The target was ribonuclease H.

Target sequence: MTEIVEIFTDGACRGNPGPGGWGALLCYQGREKTLSGAESKTTNNRMELMAAIRALETLKRPCRVHLTTDSQYLRQGITCWLSNWKRRGWKTANRQPVKNIDLWQRLDQVAAQHRIEWFWVRGHEGHPGNERADALARSAITNGEEK

Starting nanobody, numbered sequentially rather than by an antibody scheme: QVQLQESGGGLVQAGGSLRLSCAASERTDSIYAMGWFRQGPGKEREFAAAITWGGSFKYYADSVKGRFTISRDNDKNTVYLQMNSLKPDDTAVYYCAALRGLNGNEYPLPGAYDYWGQGTQVTVSS

The two are predicted to dock like this:
């Protein structure tokens, strides 16, 4: 059986830094699971990373994953930066620390446990999974503020 | 590369049903979604239905919503289009198509799809 977990993630933030949220929708064999979270002082890029990290961490066994996001930051990191960072001991070309290194390392470790195909989409253009992930992310910010 | 093969077309009376199949070959490319398009005589190719590769989301053109059901069989790399309550206006060549997601994200647009089948004729008589 070729069973695929379909994951949709998004991050949102009101400022840079500011209140932020992340959301993920996981779909498998007709079942859905939603995840979300908020942080009072964060950035959009950190929330995009958190959405992918937390979605993958919830998987209890090695899975074949289709992960869809509209984040160009994740796209650049996954397709270009990550291999160079790992080769250079997690330093930029100017020997500065990698920005968001804590989350990039966490993502690299959890992603290695799965067979992931990444899909890069333009935000909110007829992709109901991404629209739901966005709604989860934005709702997480609002719910956190009401406490 | 992906190769797509449609089957199941034919002649049916109005009100009848047909089930189309699209078998996808072994692939080296990532596939985000599979879709069905149709082209009537003298018309442009138009969207009918699409499904994400994992099967979690399904999309339908307004003209077929409620009558057509798209599904897929994970075990066989096959997508199906169940067509019920067929009307003469449904007469067309039906094409299976695959969307990689890297070139565009607009599932109803033929230009966004990277791979196409040869087509299968569906004819609905009045």
């Amino acid at each position: 059986m070729t069973e695929i977990v379909e994951i949709f993630t998004d991050g949102a933030c009101r400022g840079n830094p500011g209140p932020g949220g992340w959301g993920a929708l996981l779909c498998y064999q007709g079942r859905e699971k939603t995840l979300s979270g908020a942080e009072s002082k964060t950035t959009n890029n950190r929330m995009e990373l958190m959405a992918a990290i937390r979605a993958l961490e919830t998987l209890k066994r090695p899975c074949r994953v289709h992960l869809t996001t509209d984040s160009q930051y994740l796209r650049q990191g996954i397709t270009c930066w990550l291999s160079n960072w790992k080769r250079r001991g997690w330093k930029t070309a100017n020997r500065q620390p990698v920005k968001n290194i804590d989350l990039w390392q966490r993502l690299d470790q959890v992603a290695a446990q799965h067979r992931i195909e990444w899909f890069w989409v333009r935000g909110h253009e007829g992709h109901p999974g991404n629209e739901r992930a966005d709604a989860l992310a934005r709702s997480a910010i609002t719910n956190g503020e009401e406490k | 590369q992906v190769q797509l093969q449609e089957s199941g077309g034919g002649l049916v009376q109005a009100g009848g049903s047909l089930r189309l199949s699209c078998a996808a070959s072994e692939r080296t490319d990532s596939i985000y979604a599979m879709g069905w398009f149709r082209q009537g005589p003298g018309k442009e190719r138009e969207f009918a239905a699409a499904i994400t590769w994992g099967g979690s989301f399904k999309y339908y053109a307004d003209s077929v919503k409620g009558r057509f059901t798209i599904s897929r069989d994970n075990d066989k790399n096959t997508v199906y289009l169940q067509m019920n309550s067929l009307k003469p206006d449904d007469t067309a060549v039906y094409y299976c198509a695959a969307l990689r997601g890297l070139n565009g994200n607009e599932y109803p647009l033929p230009g966004a799809y990277d791979y196409w089948g040869q087509g299968t004729q569906v004819t609905v008589s009045s």

Nothing here was measured experimentally; all structures and binding effects are computational predictions.

Following S56G, the nanobody was predicted to bind more weakly than the starting design. Ser56, in CDR2, had hydrogen-bonded to the target's Glu6 through both backbone and side chain, and had rested against its Cys27. The glycine variant could not be placed reliably on the target. Removing the side chain may have left a gap and loosened the loop.

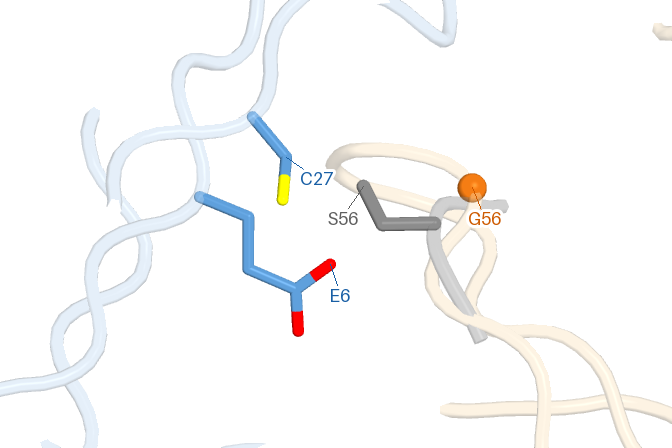
S56G beside the target's Glu6 and Cys27, with the old side chain in gray, the new in orange and target residues in blue. Here and below, any dashes link polar atoms that lie close in one sampled model; the description keeps to bonds found in a majority of the models.

For S56D, the computed verdict was a greatly impaired binder, again without a dependable pose. Aspartate would put a negative charge where serine had bonded to the target's acidic Glu6, so repulsion was a likely cause. The starting design remained the incumbent.

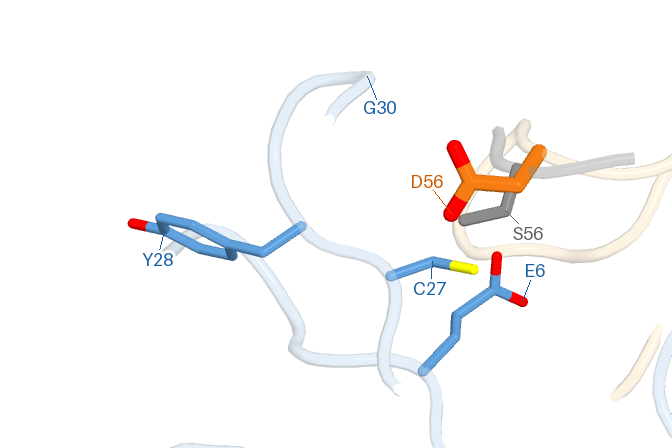
S56D with the target's Glu6, Cys27, Tyr28 and Gly30.

The form carrying S30F, S56A and N105I was predicted to grip far more tightly and became the incumbent. In CDR1, Phe30 only grazed the target's Glu117 and Phe119, giving up serine's hydrogen bond to the former. Ala56 kept the backbone bond to Glu6 and nestled against Glu6, Phe8 and Cys27, so the serine hydroxyl was evidently dispensable. In CDR3, Ile105 lay against the target's Val121 and His127 and bonded to His127 through its backbone, as asparagine had.

Elsewhere, the binder's Asp29 gained a backbone hydrogen bond to His66, its Tyr32 lost hold of His127, and its Glu106 lost a salt bridge to Arg122. Better nonpolar packing at 56 and 105 was a plausible explanation, but no single substitution could be credited.

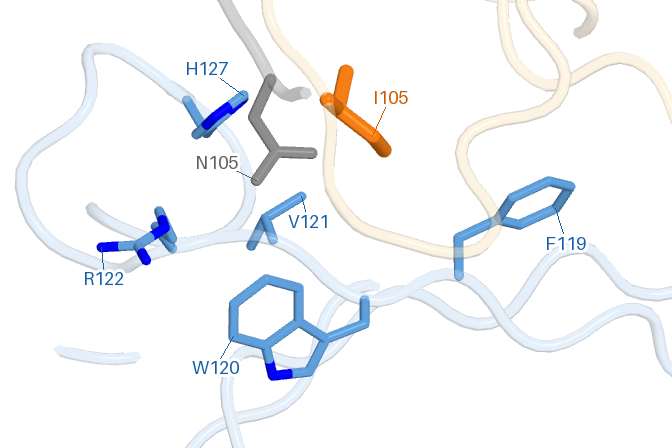
N105I among the target's Phe119, Trp120, Val121, Arg122 and His127.

Predicted affinity after D29E stayed about level with the incumbent's, which kept Asp29. Glutamate preserved this CDR1 residue's backbone bond to the target's His66 and avoided aspartate's close approach to the like-charged Glu117, while the binder's Phe30 settled against Glu117. These adjustments brought no clear benefit.

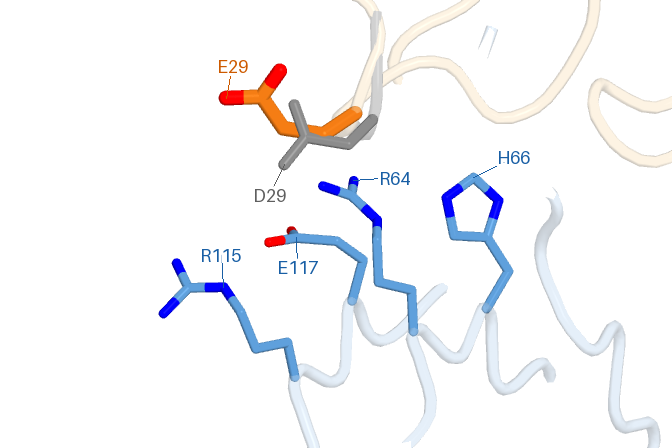
D29E with the target's Arg64, His66, Arg115 and Glu117.

Together, I31M, T52R and G55S probably left the nanobody binding far less tightly, by the prediction, and no reliable pose emerged. Ile31 in CDR1 had only brushed the target's His66 and Phe119, whereas Thr52 and the Gly55 backbone in CDR2 had both hydrogen-bonded to Glu6. Arginine might seem a natural partner for that glutamate, but it may have been too long to replace a compact threonine. The three effects could not be separated here.

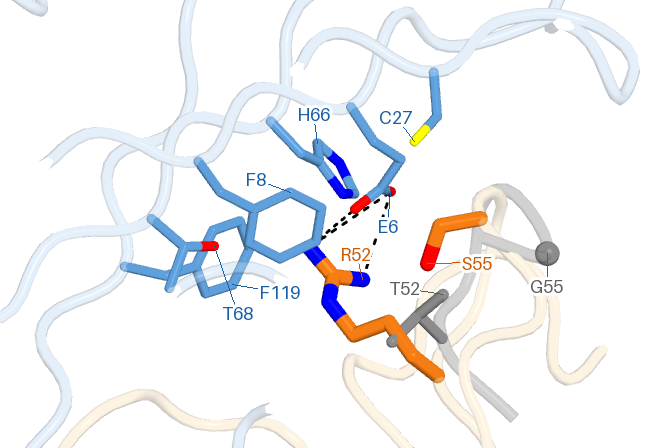
G55S and T52R near the target's Glu6, Phe8, Cys27, His66, Thr68 and Phe119.

With W53Q present, the modelled hold tightened, and this variant became the incumbent. Trp53 in CDR2 had leaned on the target's His66; glutamine kept that contact and also reached Ile4, although the binder's Ala56 slipped away from Phe8. A slimmer, neutral side chain seemed to fit this edge of the target's sheet better than the rigid indole.

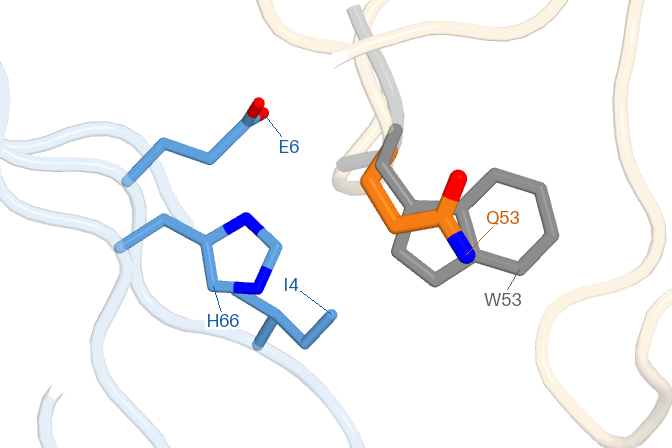
W53Q beside the target's Ile4, Glu6 and His66.

Following F57V, the nanobody was predicted to bind more strongly, and the substitution was carried forward. Phe57 in CDR2 had covered the target's Phe8, Leu25, Pro128 and Gly129, while valine touched only Phe8 and Pro128. However, the binder's Ala56 regained Phe8, its Tyr59 hydrogen-bonded to His127, and its Ile105 formed a backbone-to-backbone bond with Trp120. Its Glu106 also moved clear of the like-charged Glu125, though framework Asn74 lost contact with the target's Glu3. The smaller side chain may have let the surrounding loops seat better, outweighing its own lost contacts.

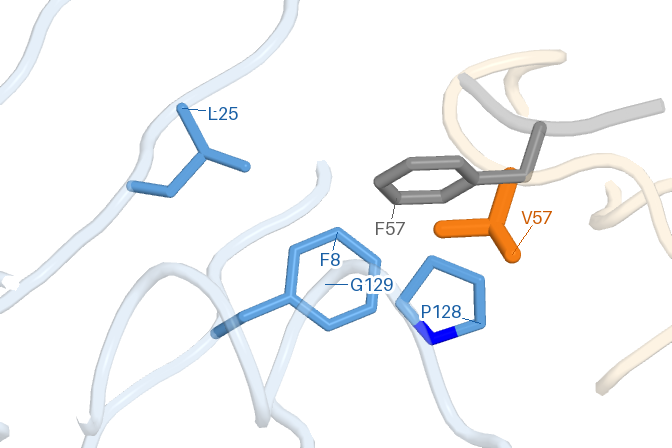
F57V with the target's Phe8, Leu25, Pro128 and Gly129.

The computed verdict on G111S was an essentially equivalent binder, and the incumbent stood. Neither glycine nor serine at this CDR3 position made lasting contact with the target, so there was little to gain or lose.

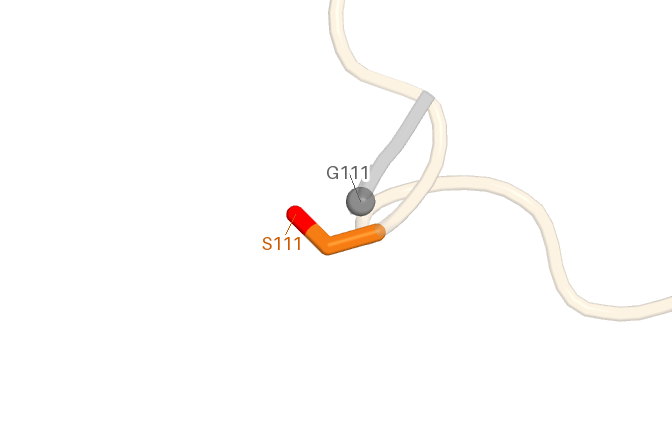
G111S, with no target residue near enough to be drawn.

The G54N form was predicted to grip far less tightly and had no trustworthy pose. Gly54 had offered its backbone to the target's Glu6, within the stretch of CDR2 that surrounded this carboxylate. A side chain here probably crowded the target or disturbed the turn that presented those backbone groups.

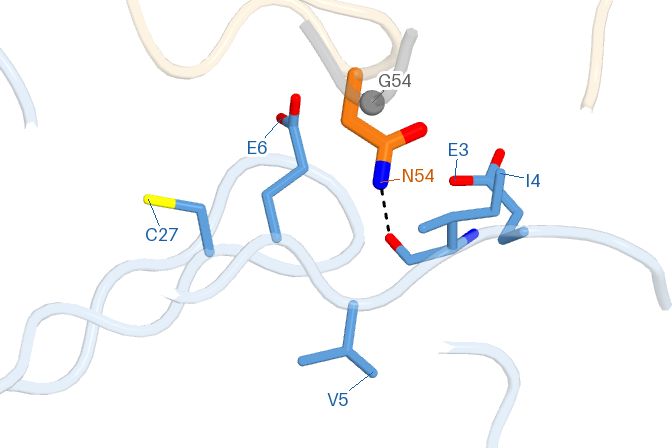
G54N beside the target's Glu3, Ile4, Val5, Glu6 and Cys27.

Predicted affinity after Q53Y, G54T and A56Y fell far below the incumbent's, and the complex could not be modelled with confidence. Gln53 had lain against the target's Ile4 and His66, Gly54 had bonded to Glu6, and Ala56 had fitted among Glu6, Phe8 and Cys27. All three replacements added bulk to a closely fitted loop. Crowding was a reasonable inference, though the blame could not be apportioned.

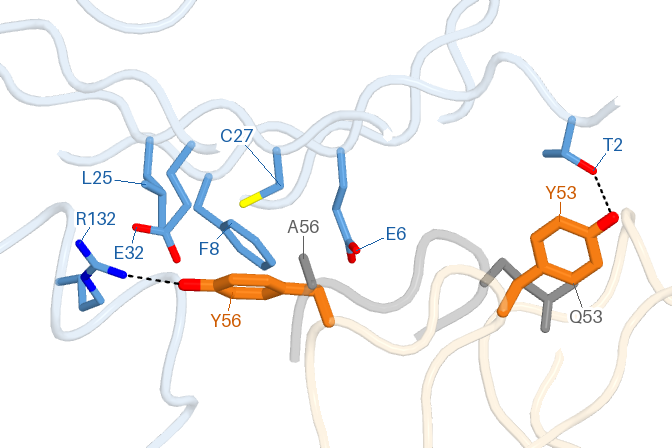
A56Y and Q53Y with target residues including Glu6, Phe8, Leu25 and Cys27.

According to the prediction, Q53R probably left the nanobody binding far less tightly. Arginine touched the target's Ile4 and His66 just as glutamine had, but the binder's Asp29 lost a salt bridge it had by then formed with the target's Arg115. A positive charge near the target's basic residues may have disturbed that pairing; the contacts at 53 alone did not explain so large a drop.

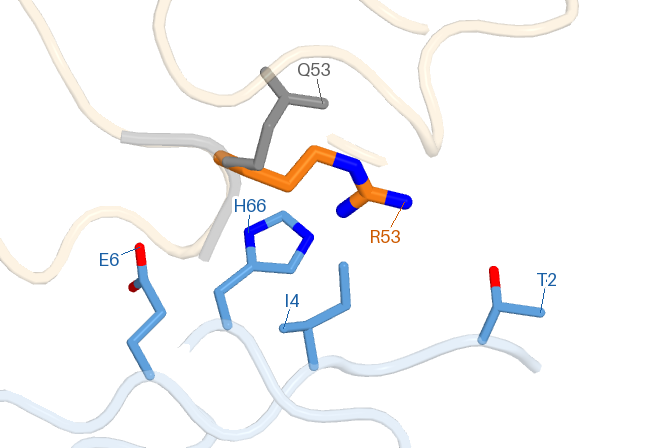
Q53R with the target's Thr2, Ile4, Glu6 and His66.

With G55S, N103S and G111S present, the modelled hold stayed about the same, and the incumbent was retained. Ser55 kept the backbone bond to the target's Glu6. In CDR3, Ser103 only skimmed the target's Arg75, as asparagine had, and Ser111 made no lasting contact. Serine thus appeared tolerable at 55, shifting suspicion for the earlier I31M, T52R and G55S result toward the other two substitutions.

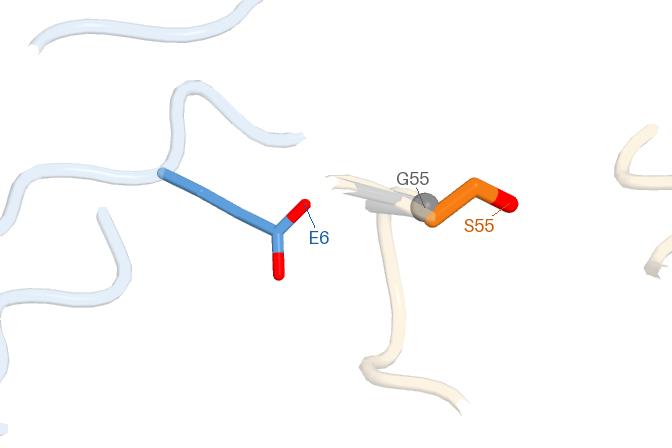
G55S beside the target's Glu6.

Following Y107Q, the nanobody was predicted to bind far more weakly. Tyr107 in CDR3 had hydrogen-bonded to the backbone of the target's Gly126 and lain against His127. Glutamine lost the bond and hardly reached the histidine, which the binder's Ile105 also stopped packing against. The binder's Asp29 drew near the like-charged Glu117, and a new contact between its Glu106 and the target's Arg122 did not compensate. Tyrosine's ring and hydroxyl together seemed to secure this target loop.

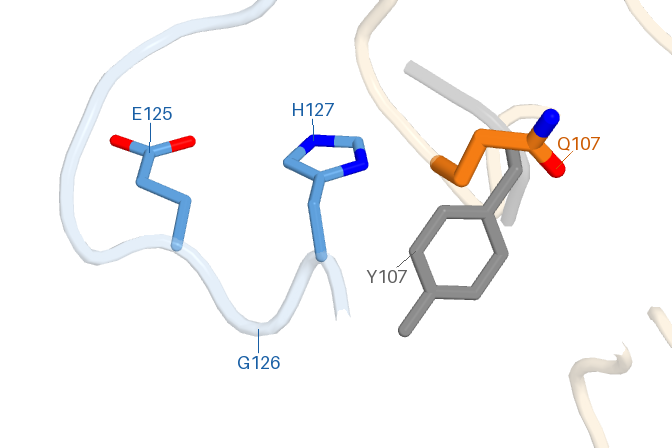
Y107Q with the target's Glu125, Gly126 and His127.

For Y32S, G55N and G104W together, the computed verdict was a severely impaired binder with no reliable placement. Tyr32 in CDR1 had rested on the target's Phe119, Gly55 had bonded to Glu6, and Gly104 in CDR3 had just brushed Trp120. Losing an aromatic contact or enlarging either glycine could each have been costly, and this variant did not distinguish among them.

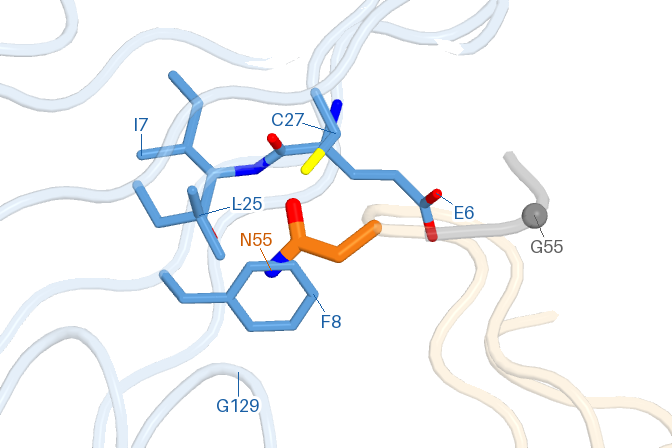
G55N, with the variant laid onto the earlier design's pose, near the target's Glu6, Ile7, Phe8, Leu25, Cys27 and Gly129.

The form carrying I31L, T52H and K58V was predicted to grip far less tightly, and its pose was uncertain. Ile31 had made only glancing contact with the target's His66 and Phe119, as had Lys58 in CDR2 with Pro128, while Thr52 had hydrogen-bonded to Glu6. A bulkier residue at 52 was therefore the natural suspect, but both variants that replaced Thr52 also changed Ile31, which might have helped shape CDR1.

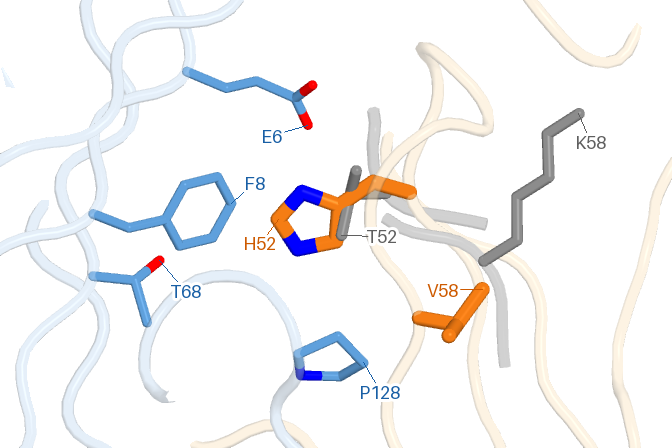
T52H and K58V with the target's Glu6, Phe8, Thr68 and Pro128.

Predicted affinity after F30Y was roughly maintained, and the incumbent kept Phe30. Either ring made only light contact with the target's Glu117 and Phe119, and the added hydroxyl found no steady partner on the target.

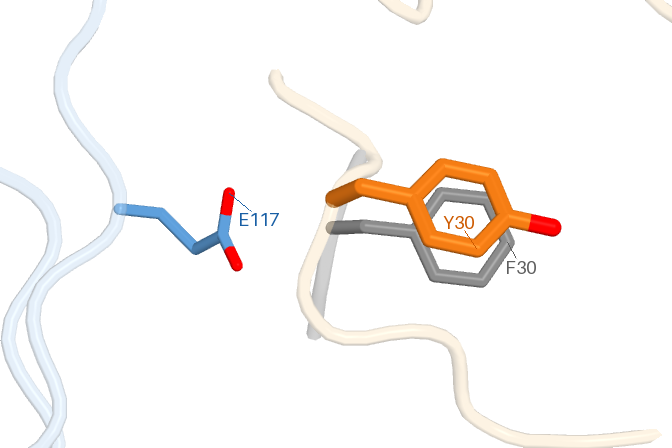
F30Y beside the target's Glu117.

On its own, Y32E probably left the nanobody binding far less tightly in the model, which could not settle on a pose. The substitution removed the ring that had lain against the target's Phe119 and put a carboxylate beside that nonpolar surface. Together with the variant containing Y32S, this suggested that the aromatic contact mattered.

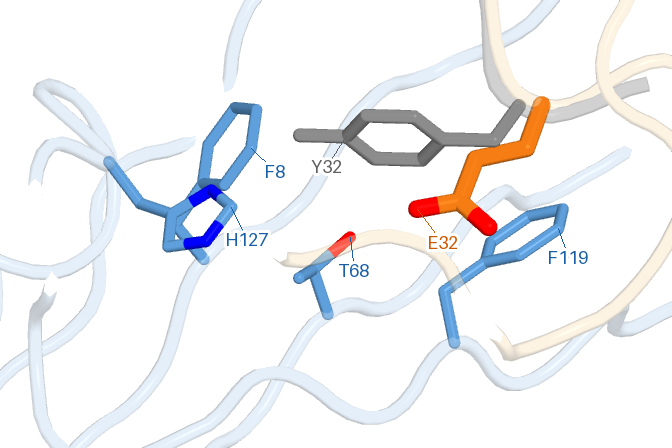
Y32E, with the variant laid onto the earlier design's pose, near the target's Phe8, Thr68, Phe119 and His127.

With D29F present, the predicted hold loosened greatly, and no convincing pose remained. In the incumbent, Asp29 formed salt bridges with the target's Arg64 and Arg115, as well as its backbone bond to His66. Phenylalanine could not supply those charge pairs. Since glutamate had been tolerated in an earlier design, the negative charge seemed to matter more than side-chain length.

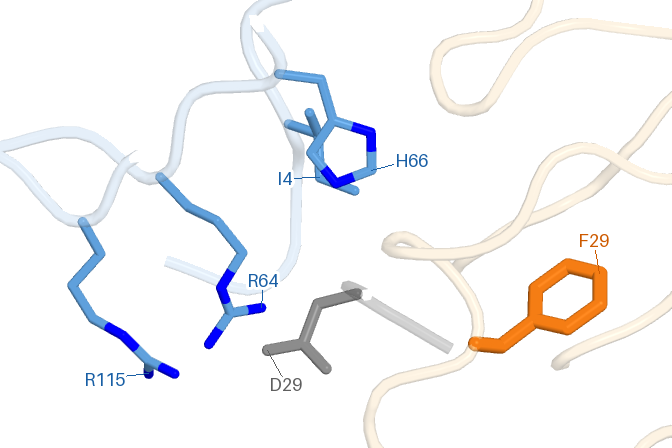
D29F, with the variant laid onto the earlier design's pose, near the target's Ile4, Arg64, His66 and Arg115.

The best design overall carried S30F, W53Q, S56A, F57V and N105I. It was predicted to bind far more strongly than the starting nanobody, with a confidently modelled interface.

Final sequence: QVQLQESGGGLVQAGGSLRLSCAASERTDFIYAMGWFRQGPGKEREFAAAITQGGAVKYYADSVKGRFTISRDNDKNTVYLQMNSLKPDDTAVYYCAALRGLNGIEYPLPGAYDYWGQGTQVTVSS

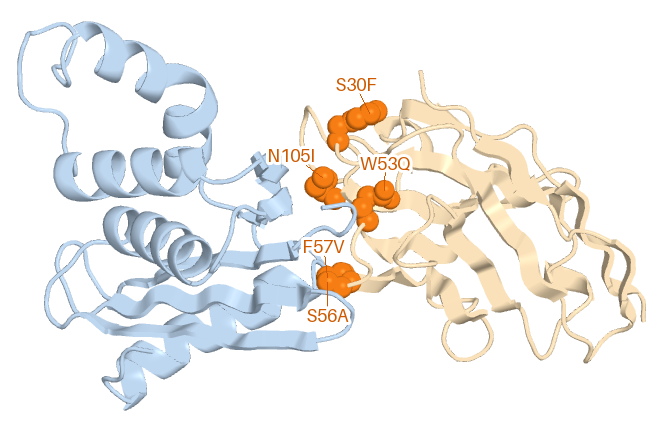
The final complex, with the target in pale blue, the binder in pale orange and side chains that differ from the start as orange spheres.

For this target, the predictions favored a compact CDR2 wrapped around Glu6, with hydrogen bonds from the binder's Thr52 and the backbone of residues 54 to 56. That meant glycine at 54, glycine or serine at 55, and a small neutral residue at 56, where the best design had alanine facing the target's Phe8 and Cys27. On either side, neutral Gln53 against the target's Ile4 and His66, and Val57 against its Phe8 and Pro128, were preferred to the original aromatics.

In CDR1, the predictions favored an acid at 29, facing the target's Arg64 and Arg115, and an aromatic ring at 32, against its Phe119. The target's stretch from Trp120 to Pro128 was held by the binder's Tyr59, Ile105, Glu106 and Tyr107, with Glu106 paired to Arg122. Of these, only Tyr107 was tested alone, and it was strongly preferred to glutamine. Binder positions 30, 103 and 111 tolerated the modest changes tried.

The things to avoid were added bulk in the CDR2 turn, negative charge at 32 or 56, glycine at 56, arginine at 53, and loss of the acid at 29 or the tyrosine at 107.